Sequence changes in an antibody Fv modelled against a Ralstonia Knr4/Smi1-like domain-containing protein

Target sequence: MAPGYVVLWPVDKIADYNSDFEIETYAPGFVAFGGNGGGELLVFDLTGAVFMLPMIGMEPQYARRIAESFQDLAKRFQV

Starting Fv: VH: QVQLQESGPGLVKPSETLSLTCTVSGSSLKKKFWHWVRQPPGKGLEGLGVIILHGITFYNSALMSRVTISKDNSKSQVSLKMSSLTAADTAVYYCARNAQRLGIDVWGQGTTVTVSS VL: DIQMTQSPSSLSASLGDRVTISCSASQGIYRNVNWYQQKPDGTVKLLIYYASRLQSGVPSRFSGSGSGTDYTLTISSLQPEDIATYYCQQYYTFPVTFGGGTKLEIK

The predicted pose of the binder on its target:
Amino acid sequence: MAPGYVVLWPVDKIADYNSDFEIETYAPGFVAFGGNGGGELLVFDLTGAVFMLPMIGMEPQYARRIAESFQDLAKRFQV
Amino acid sequence: QVQLQESGPGLVKPSETLSLTCTVSGSSLKKKFWHWVRQPPGKGLEGLGVIILHGITFYNSALMSRVTISKDNSKSQVSLKMSSLTAADTAVYYCARNAQRLGIDVWGQGTTVTVSS
Amino acid sequence: DIQMTQSPSSLSASLGDRVTISCSASQGIYRNVNWYQQKPDGTVKLLIYYASRLQSGVPSRFSGSGSGTDYTLTISSLQPEDIATYYCQQYYTFPVTFGGGTKLEIK
């Protein structure tokens, strides 16, 4: 289930925010690029699929796929 | 050992602004989330807001026009300001650390604030 | 903001009893829930995070479960030191919100 609200991070902040959330340590294979305005991050995996990843108790197996690509996700927020 | 100590006035008059400071020892403020939570007498816990990475803040929607949370990494302090106080704001005020992997894992001892004319 | 409805508001049980406390969210929260214990002196301690993960140093008689909107905290065998008020707390959206609390007393 995709969230009803998303916050996308500025491109020039993505590296810093991934470092600050320690994504490489707790969820290797993902890159965070936004959030739900709460305790979950929007992340890509290596294939470009989009997941929601919990901040608390962060582990790769808790990621929930919400779209096959960012393009697929973006169609849900158009119109 | 991580310790959080709230400080500020215990008695405040209605319409004034509450200013509380949480002094943190044994932990960096970085890479953690910092909450303010209050508890009115005989009632449950109420989250006031959180400051997360890079100073991004989220506030309780019922209070958001009156609440400001900030942090000062160099002083190891997290601050709460709440304007336009009323008697309903009488409560114990806690600061709390949210470790990314755990939730709120360290709580301050709390400081009692009474709003009375 | 997401509402957390906690039940019962108070509970009296005997030593050794199995105690279950329920928490219901106003929407699905995908296990983004923590449980806290507040002792009578006011000190607050994290028990369970991410619905079912036991915090370090918390006795194994405490457990959490649930999914979707419905979550539970269970104490398998009530001990005297478990006299406290228990709170669930969601973090699926900020600001975090707490349940109304369950005051646990021993008969």

The site comprised helical target residues, including Y17, D20, F21, Y26 and Y62, strand residues E40 and R64, and the loops G37–G39 and M55–E59. Numbering is sequential along each chain. Binder residues are labelled heavy or light, and unlabelled residues are the target's. All structures, and all gains, losses and ties, were computed rather than measured. Each step modified the best design so far, called the reference.

Step 1. The light chain changed from Y to M at position 50, which had contacted P54 and Y62, and Y to R at 92, which had touched E40 and made backbone hydrogen bonds with N36 and G39. Predicted binding was weaker. Light R92 paired with E40 but approached the like-charged R64 and lost those backbone bonds, possibly offsetting the salt bridge.

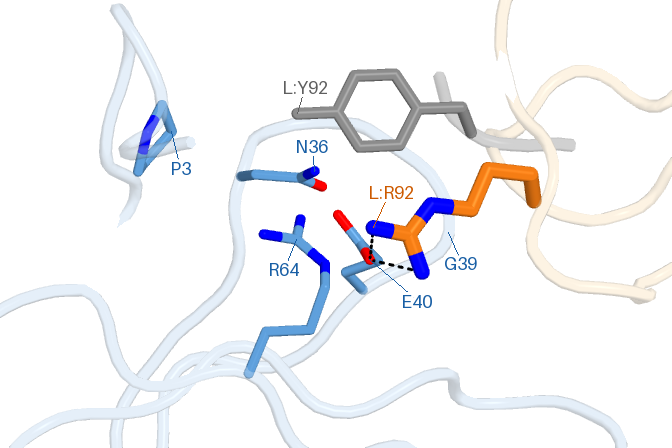
Light Y92R near target N36, G39, E40 and R64, with the old side chain gray, the new orange and target residues blue. The close-ups each come from a single predicted structure, whose polar contacts are dashed; a bond that most other predictions lack is treated as absent in the text.

Step 2. The heavy changes were L to M at position 53 (against D20 and F21), Q to L at 100 (against F21) and G to F at 103 (grazing I56). Light 94, against G37–G39, went from F to Q. Predicted binding was far weaker. No reliable pose emerged, leaving the cause unresolved.

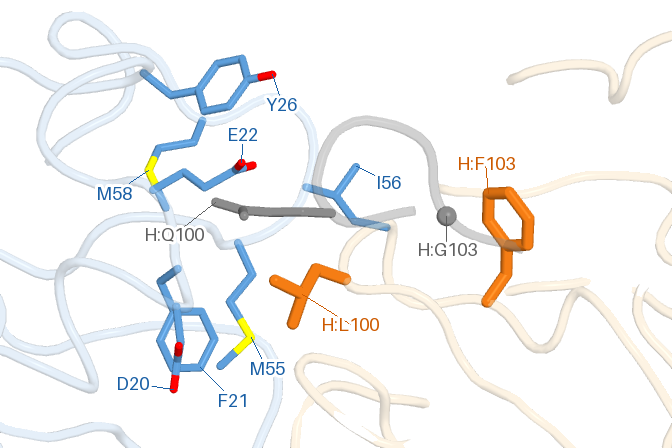
Heavy Q100L and G103F near target F21, M55 and I56.

Step 3. Light F to Q at position 94 recurred, with R to K at light 31 (no steady contact), I to V at heavy 56 (grazing Y17) and G to L at heavy 103. The variant came out far behind in the prediction, without a dependable pose. Only light F94 had made substantial contacts, making its loss a suspect.

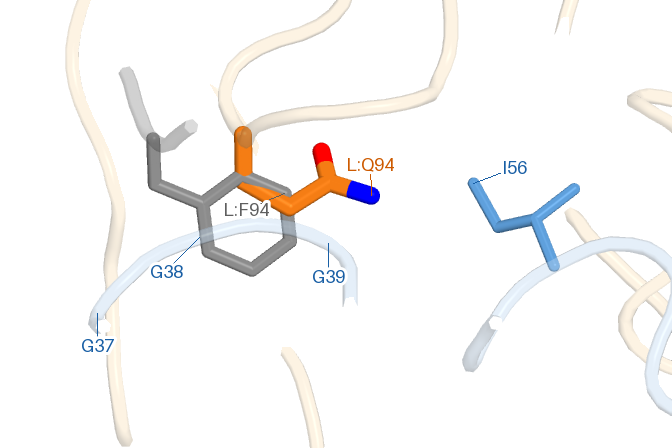
Light F94Q beside target G37–G39 and I56.

Step 4. Heavy position 101, which contacted Y26, G57 and M58 and paired with E59, changed from R to K, and light 92 from Y to L. Predicted binding was essentially unchanged, and the reference stayed. The lysine paired with E22 instead and the leucine kept the backbone bonds, so both apparently preserved the relevant chemistry.

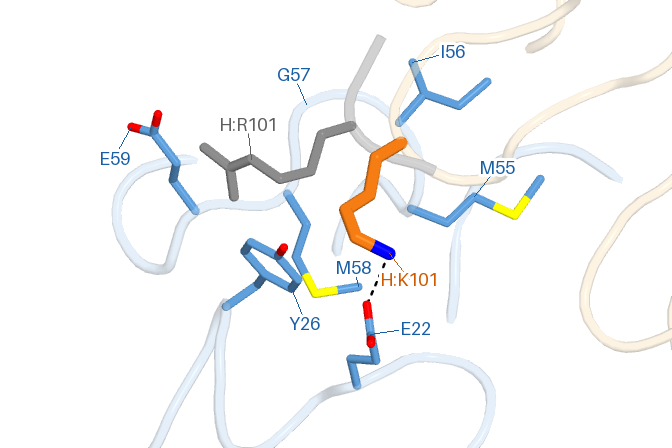
Heavy R101K among target E22, Y26, G57 and E59.

Step 5. Heavy position 33 in CDR-H1, against F21 and M55, changed from F to Y. Light 53, salt-bridged to E59 and hydrogen-bonded to Y62, went from R to N. The modelled interface improved, and this became the reference. The tyrosine kept the ring's packing, while the asparagine gave up both polar bonds. These contacts did not explain the gain.

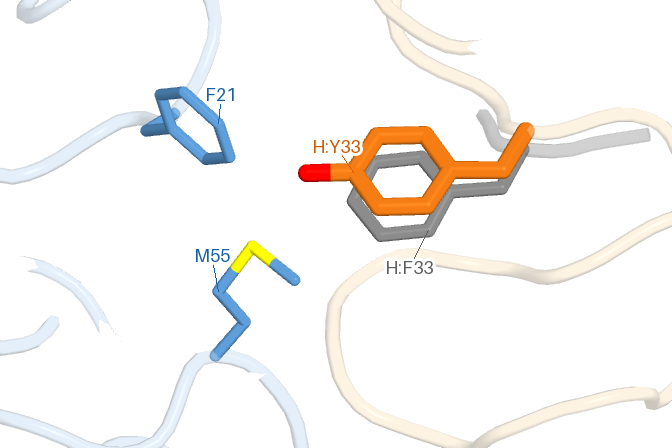
Heavy F33Y against target F21 and M55.

Step 6. In CDR-L3, light position 93, grazing G37 and G38, changed from T to L, and light 94, against G37, G38 and M55, from F to Q. The modelled interaction got weaker. The leucine reached N36, but the glutamine retained only G37. A flat ring probably covers the exposed backbone of this glycine loop better.

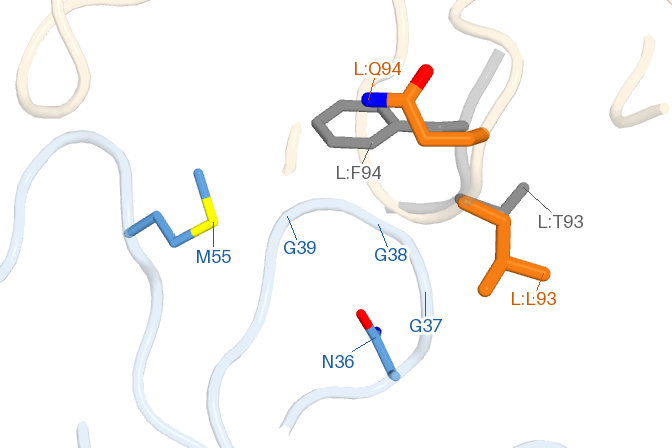
Light F94Q and T93L along target N36–G39 and M55.

Step 7. The light changes were N to A at position 32 (hydrogen-bonded to E40), Y to M at 91 (on G39 and I56), Y to N at 92 (on N36, G39 and E40) and F to Q at 94 (on G37, G38 and M55). Predicted binding fell sharply, and no pose was trustworthy. Stripping CDR-L3 of these rings together may have removed too much packing.

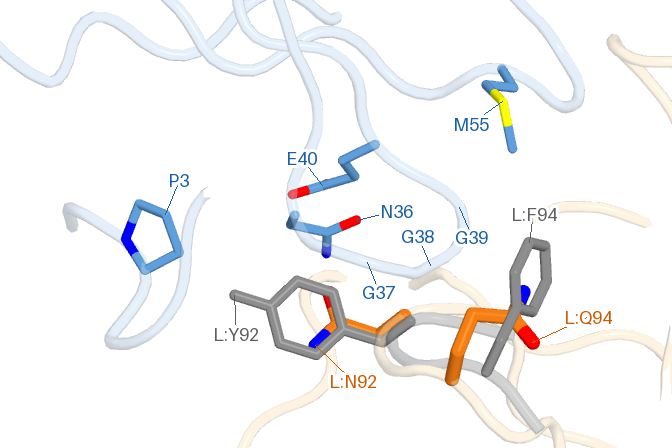
Light F94Q and Y92N, overlaid on the earlier pose, near target N36–E40.

Step 8. In CDR-H3, heavy position 100, against F21, changed from Q to I, and heavy 102, grazing I56, from L to I. This pair came out ahead in the prediction and was carried forward. Both kept those contacts, while CDR-H2 gained packing on Y5, P10 and Y17. Isoleucine plausibly suited the nonpolar F21, although neither change was tested alone.

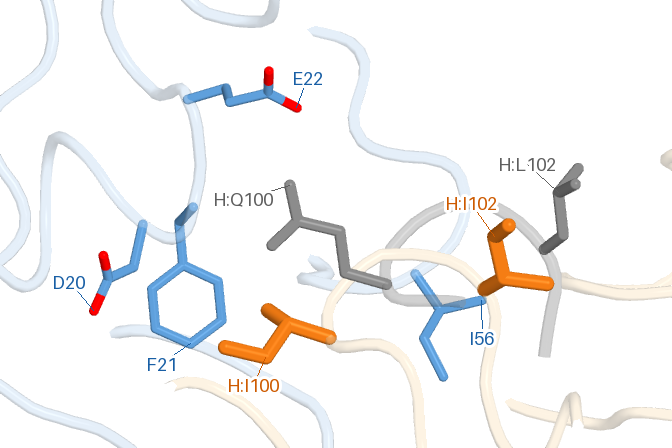
Heavy Q100I and L102I near target F21 and I56.

Step 9. The heavy changes were H to F at position 54 (on P10 and K13) and I to V at 100 (on F21). The light changes were Y to S at 50 (on P54, I56, G57 and Y62) and Y to L at 91 (on G39 and I56). The modelled interface deteriorated severely, with no credible pose. Smaller side chains may have left F21 and I56 poorly covered.

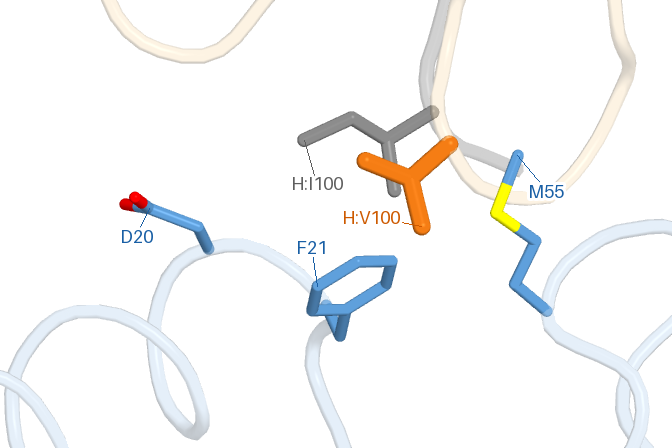
Heavy I100V, overlaid on the earlier pose, near target D20, F21 and M55.

Step 10. The heavy changes were K to R at position 31 (paired with D20), R to Q at 101 (bonded to E22, Y26 and G57) and I to M at 104 (no steady contact). Light 30, against R64, went from Y to S. Predicted binding was much weaker, and the pose uncertain. Removing the positive charge beside E22 was one possible cause.

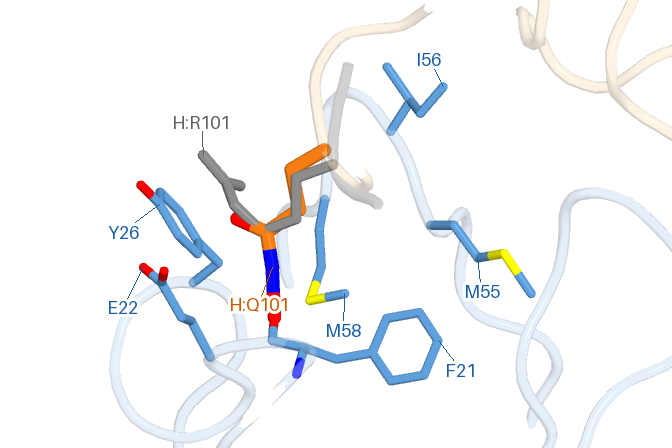
Heavy R101Q near target F21, E22 and Y26.

Step 11. Heavy position 52, without steady contact, changed from I to V, and heavy 53, on Y17 and F21, from L to P. Light 53, grazing G57, reverted from N to R, and light 92, on N36, G39 and E40, went from Y to R. The modelled interaction got stronger, giving a new reference with a shifted pose. Heavy V52 packed against F21 and M55, heavy P53 against D20 and F21, and heavy Y33 hydrogen-bonded to the M55 backbone. Light R53 regained E59 and Y62, and light R92 paired with E40, though near R64. Since light R92 also appeared in step 1, the benefit probably depended on the combination.

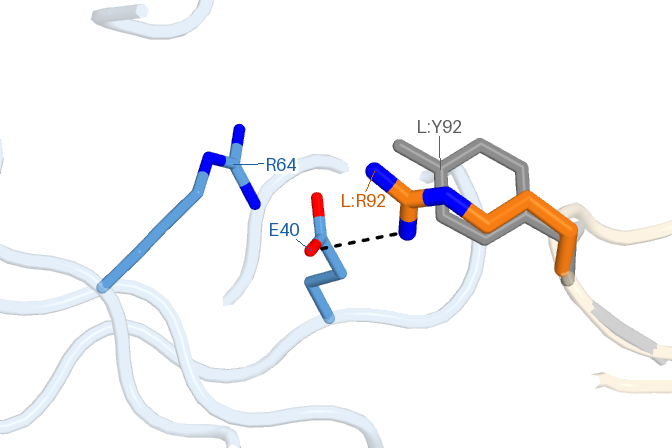
Light Y92R near target E40 and R64, with the old binder overlaid on the new pose.

Step 12. Heavy position 100, now against F21, E22, Y26 and M58, changed from I to S, and light 53, bonded to E59 and Y62, from R to E. The pair was predicted to impair binding greatly. The serine kept only a backbone bond with G57, and the glutamate had no steady partner. Lost nonpolar packing and repulsion from E59 could both have contributed.

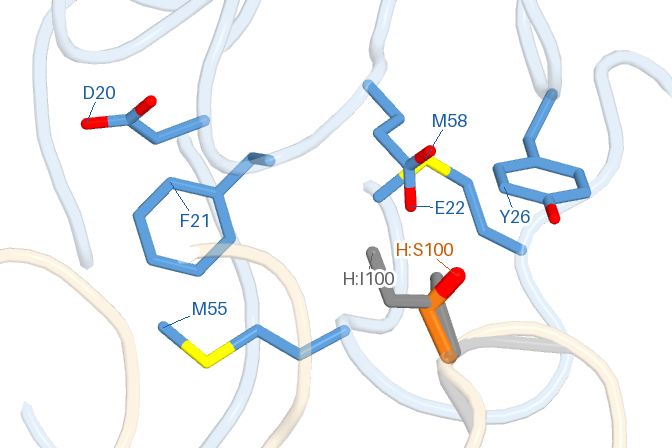
Heavy I100S among target F21, E22, Y26 and M58.

Step 13. Heavy position 103, grazing I56, changed from G to D, and light 94, against G38, G39, M55 and I56, from F to L. The variant came out behind in the prediction. The leucine lost packing on G38, the aspartate found no partner, and the light R53 salt bridge with E59 disappeared. Added negative charge may have suited this acidic site poorly.

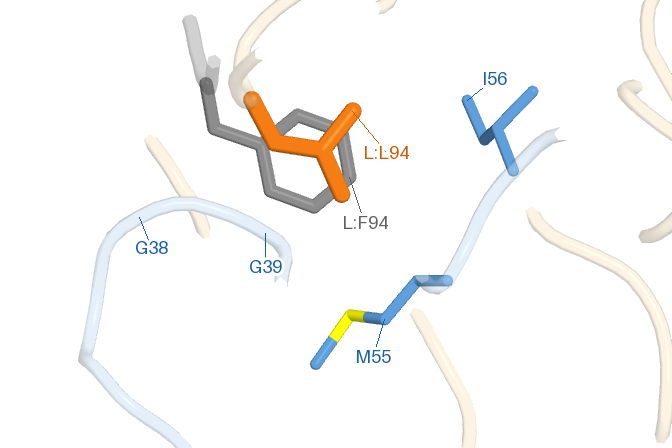
Light F94L against target G38, G39, M55 and I56.

Step 14. Light position 50, packed against and hydrogen-bonded to Y62, changed from Y to W, and light 92, paired with E40, from R to L. Predicted binding held about level, so the reference was retained. The tryptophan spanned G57, E59 and Y62, while the leucine made only glancing contacts. Losing the E40 salt bridge may have been balanced by broader packing or relief from R64.

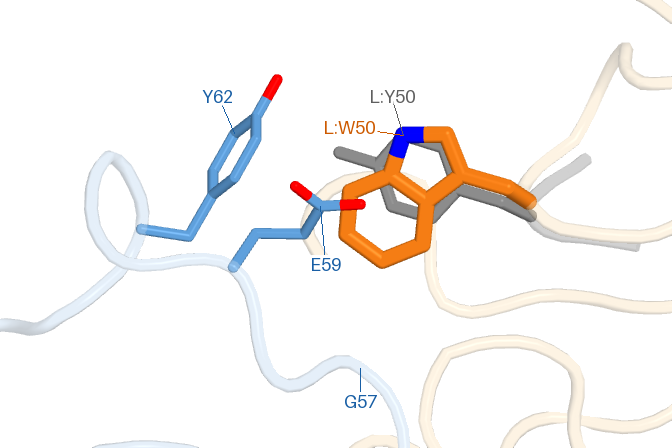
Light Y50W beside target G57, E59 and Y62.

Step 15. The heavy changes were Y to F at position 33 (on F21, M55 and I56), V to L at 52 (on F21 and M55) and R to F at 101 (on Y26 and E59). Light 92, paired with E40, went from R to K. The modelled interface deteriorated greatly. The lysine kept the salt bridge, but heavy F33 lost the M55 hydrogen bond, heavy L52 scarcely reached the target and heavy F101 lost E59, implicating the heavy changes collectively.

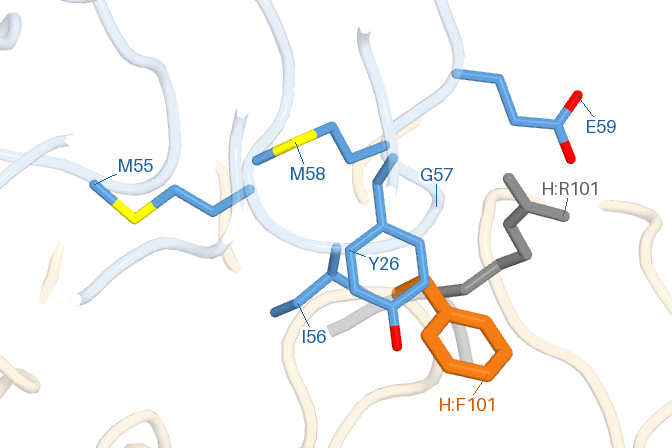
Heavy R101F near target Y26, G57 and E59.

Step 16. Heavy position 54, which touched D16 and Y17 and hydrogen-bonded to D20, changed from H to F, and heavy 56, grazing W9 and Y17, from I to L. Predicted binding weakened. The phenylalanine retained only Y17, and the leucine had no steady contact. Histidine's hydrogen-bonding ring probably suited the aspartate-bearing helix better.

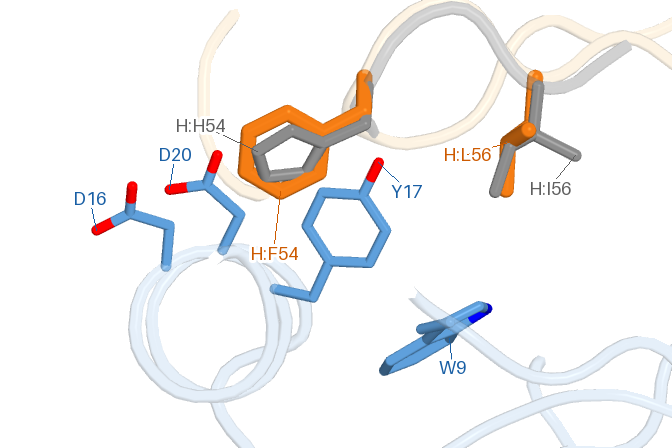
Heavy H54F and I56L near target W9, D16, Y17 and D20.

Step 17. Light position 91, against I56, changed from Y to R, and light 94, on G38, G39, M55 and I56, from F to R. The modelled interaction got far weaker. Light R91 still touched I56, but light R94 only brushed the glycines. This uncharged patch presumably offered arginine nothing to replace the aromatic packing.

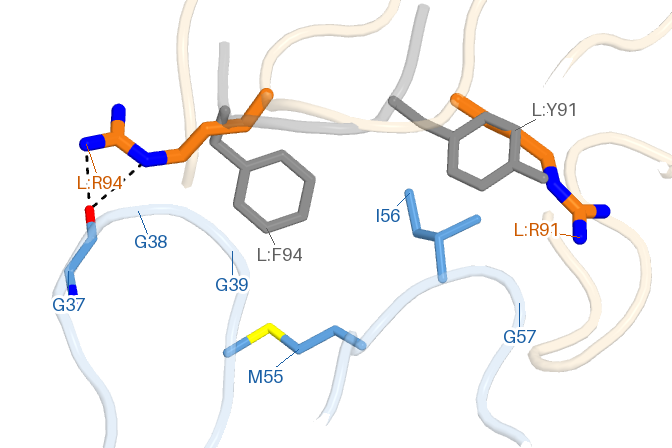
Light F94R and Y91R near target G37–G39, M55 and I56.

The best design was that of step 11, with a confidently modelled interface and predicted binding far stronger than at the start. It carried heavy F33Y, I52V, L53P, Q100I and L102I, plus light Y92R.

Final Fv: VH: QVQLQESGPGLVKPSETLSLTCTVSGSSLKKKYWHWVRQPPGKGLEGLGVIVPHGITFYNSALMSRVTISKDNSKSQVSLKMSSLTAADTAVYYCARNAIRIGIDVWGQGTTVTVSS VL: DIQMTQSPSSLSASLGDRVTISCSASQGIYRNVNWYQQKPDGTVKLLIYYASRLQSGVPSRFSGSGSGTDYTLTISSLQPEDIATYYCQQYRTFPVTFGGGTKLEIK

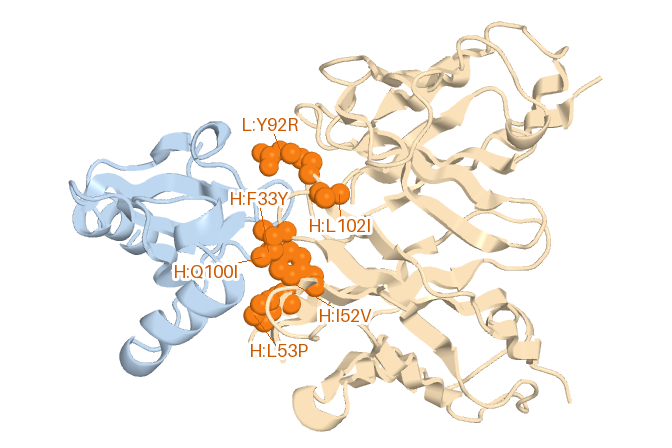
The final complex, with the target pale blue, the binder pale orange and side chains differing from the start as orange spheres.

With the caveat that changes were always tested in groups, the predictions favored close nonpolar packing around F21, M55 and I56, supplied by heavy Y33, V52, P53 and I100 and light Y91. They favored phenylalanine at light 94 over the glycine loop, an aromatic at light 50 against Y62, and a hydrogen-bonding histidine at heavy 54 beside D20. Near E22 and E59, they favored a positive residue at heavy 101. Arginines at light 53 and 92 complemented E59 and E40 but appeared dispensable in some combinations. The predictions argued against replacing light Y91 or F94, shrinking heavy I100, substituting heavy G103, or adding negative charge near this acidic surface.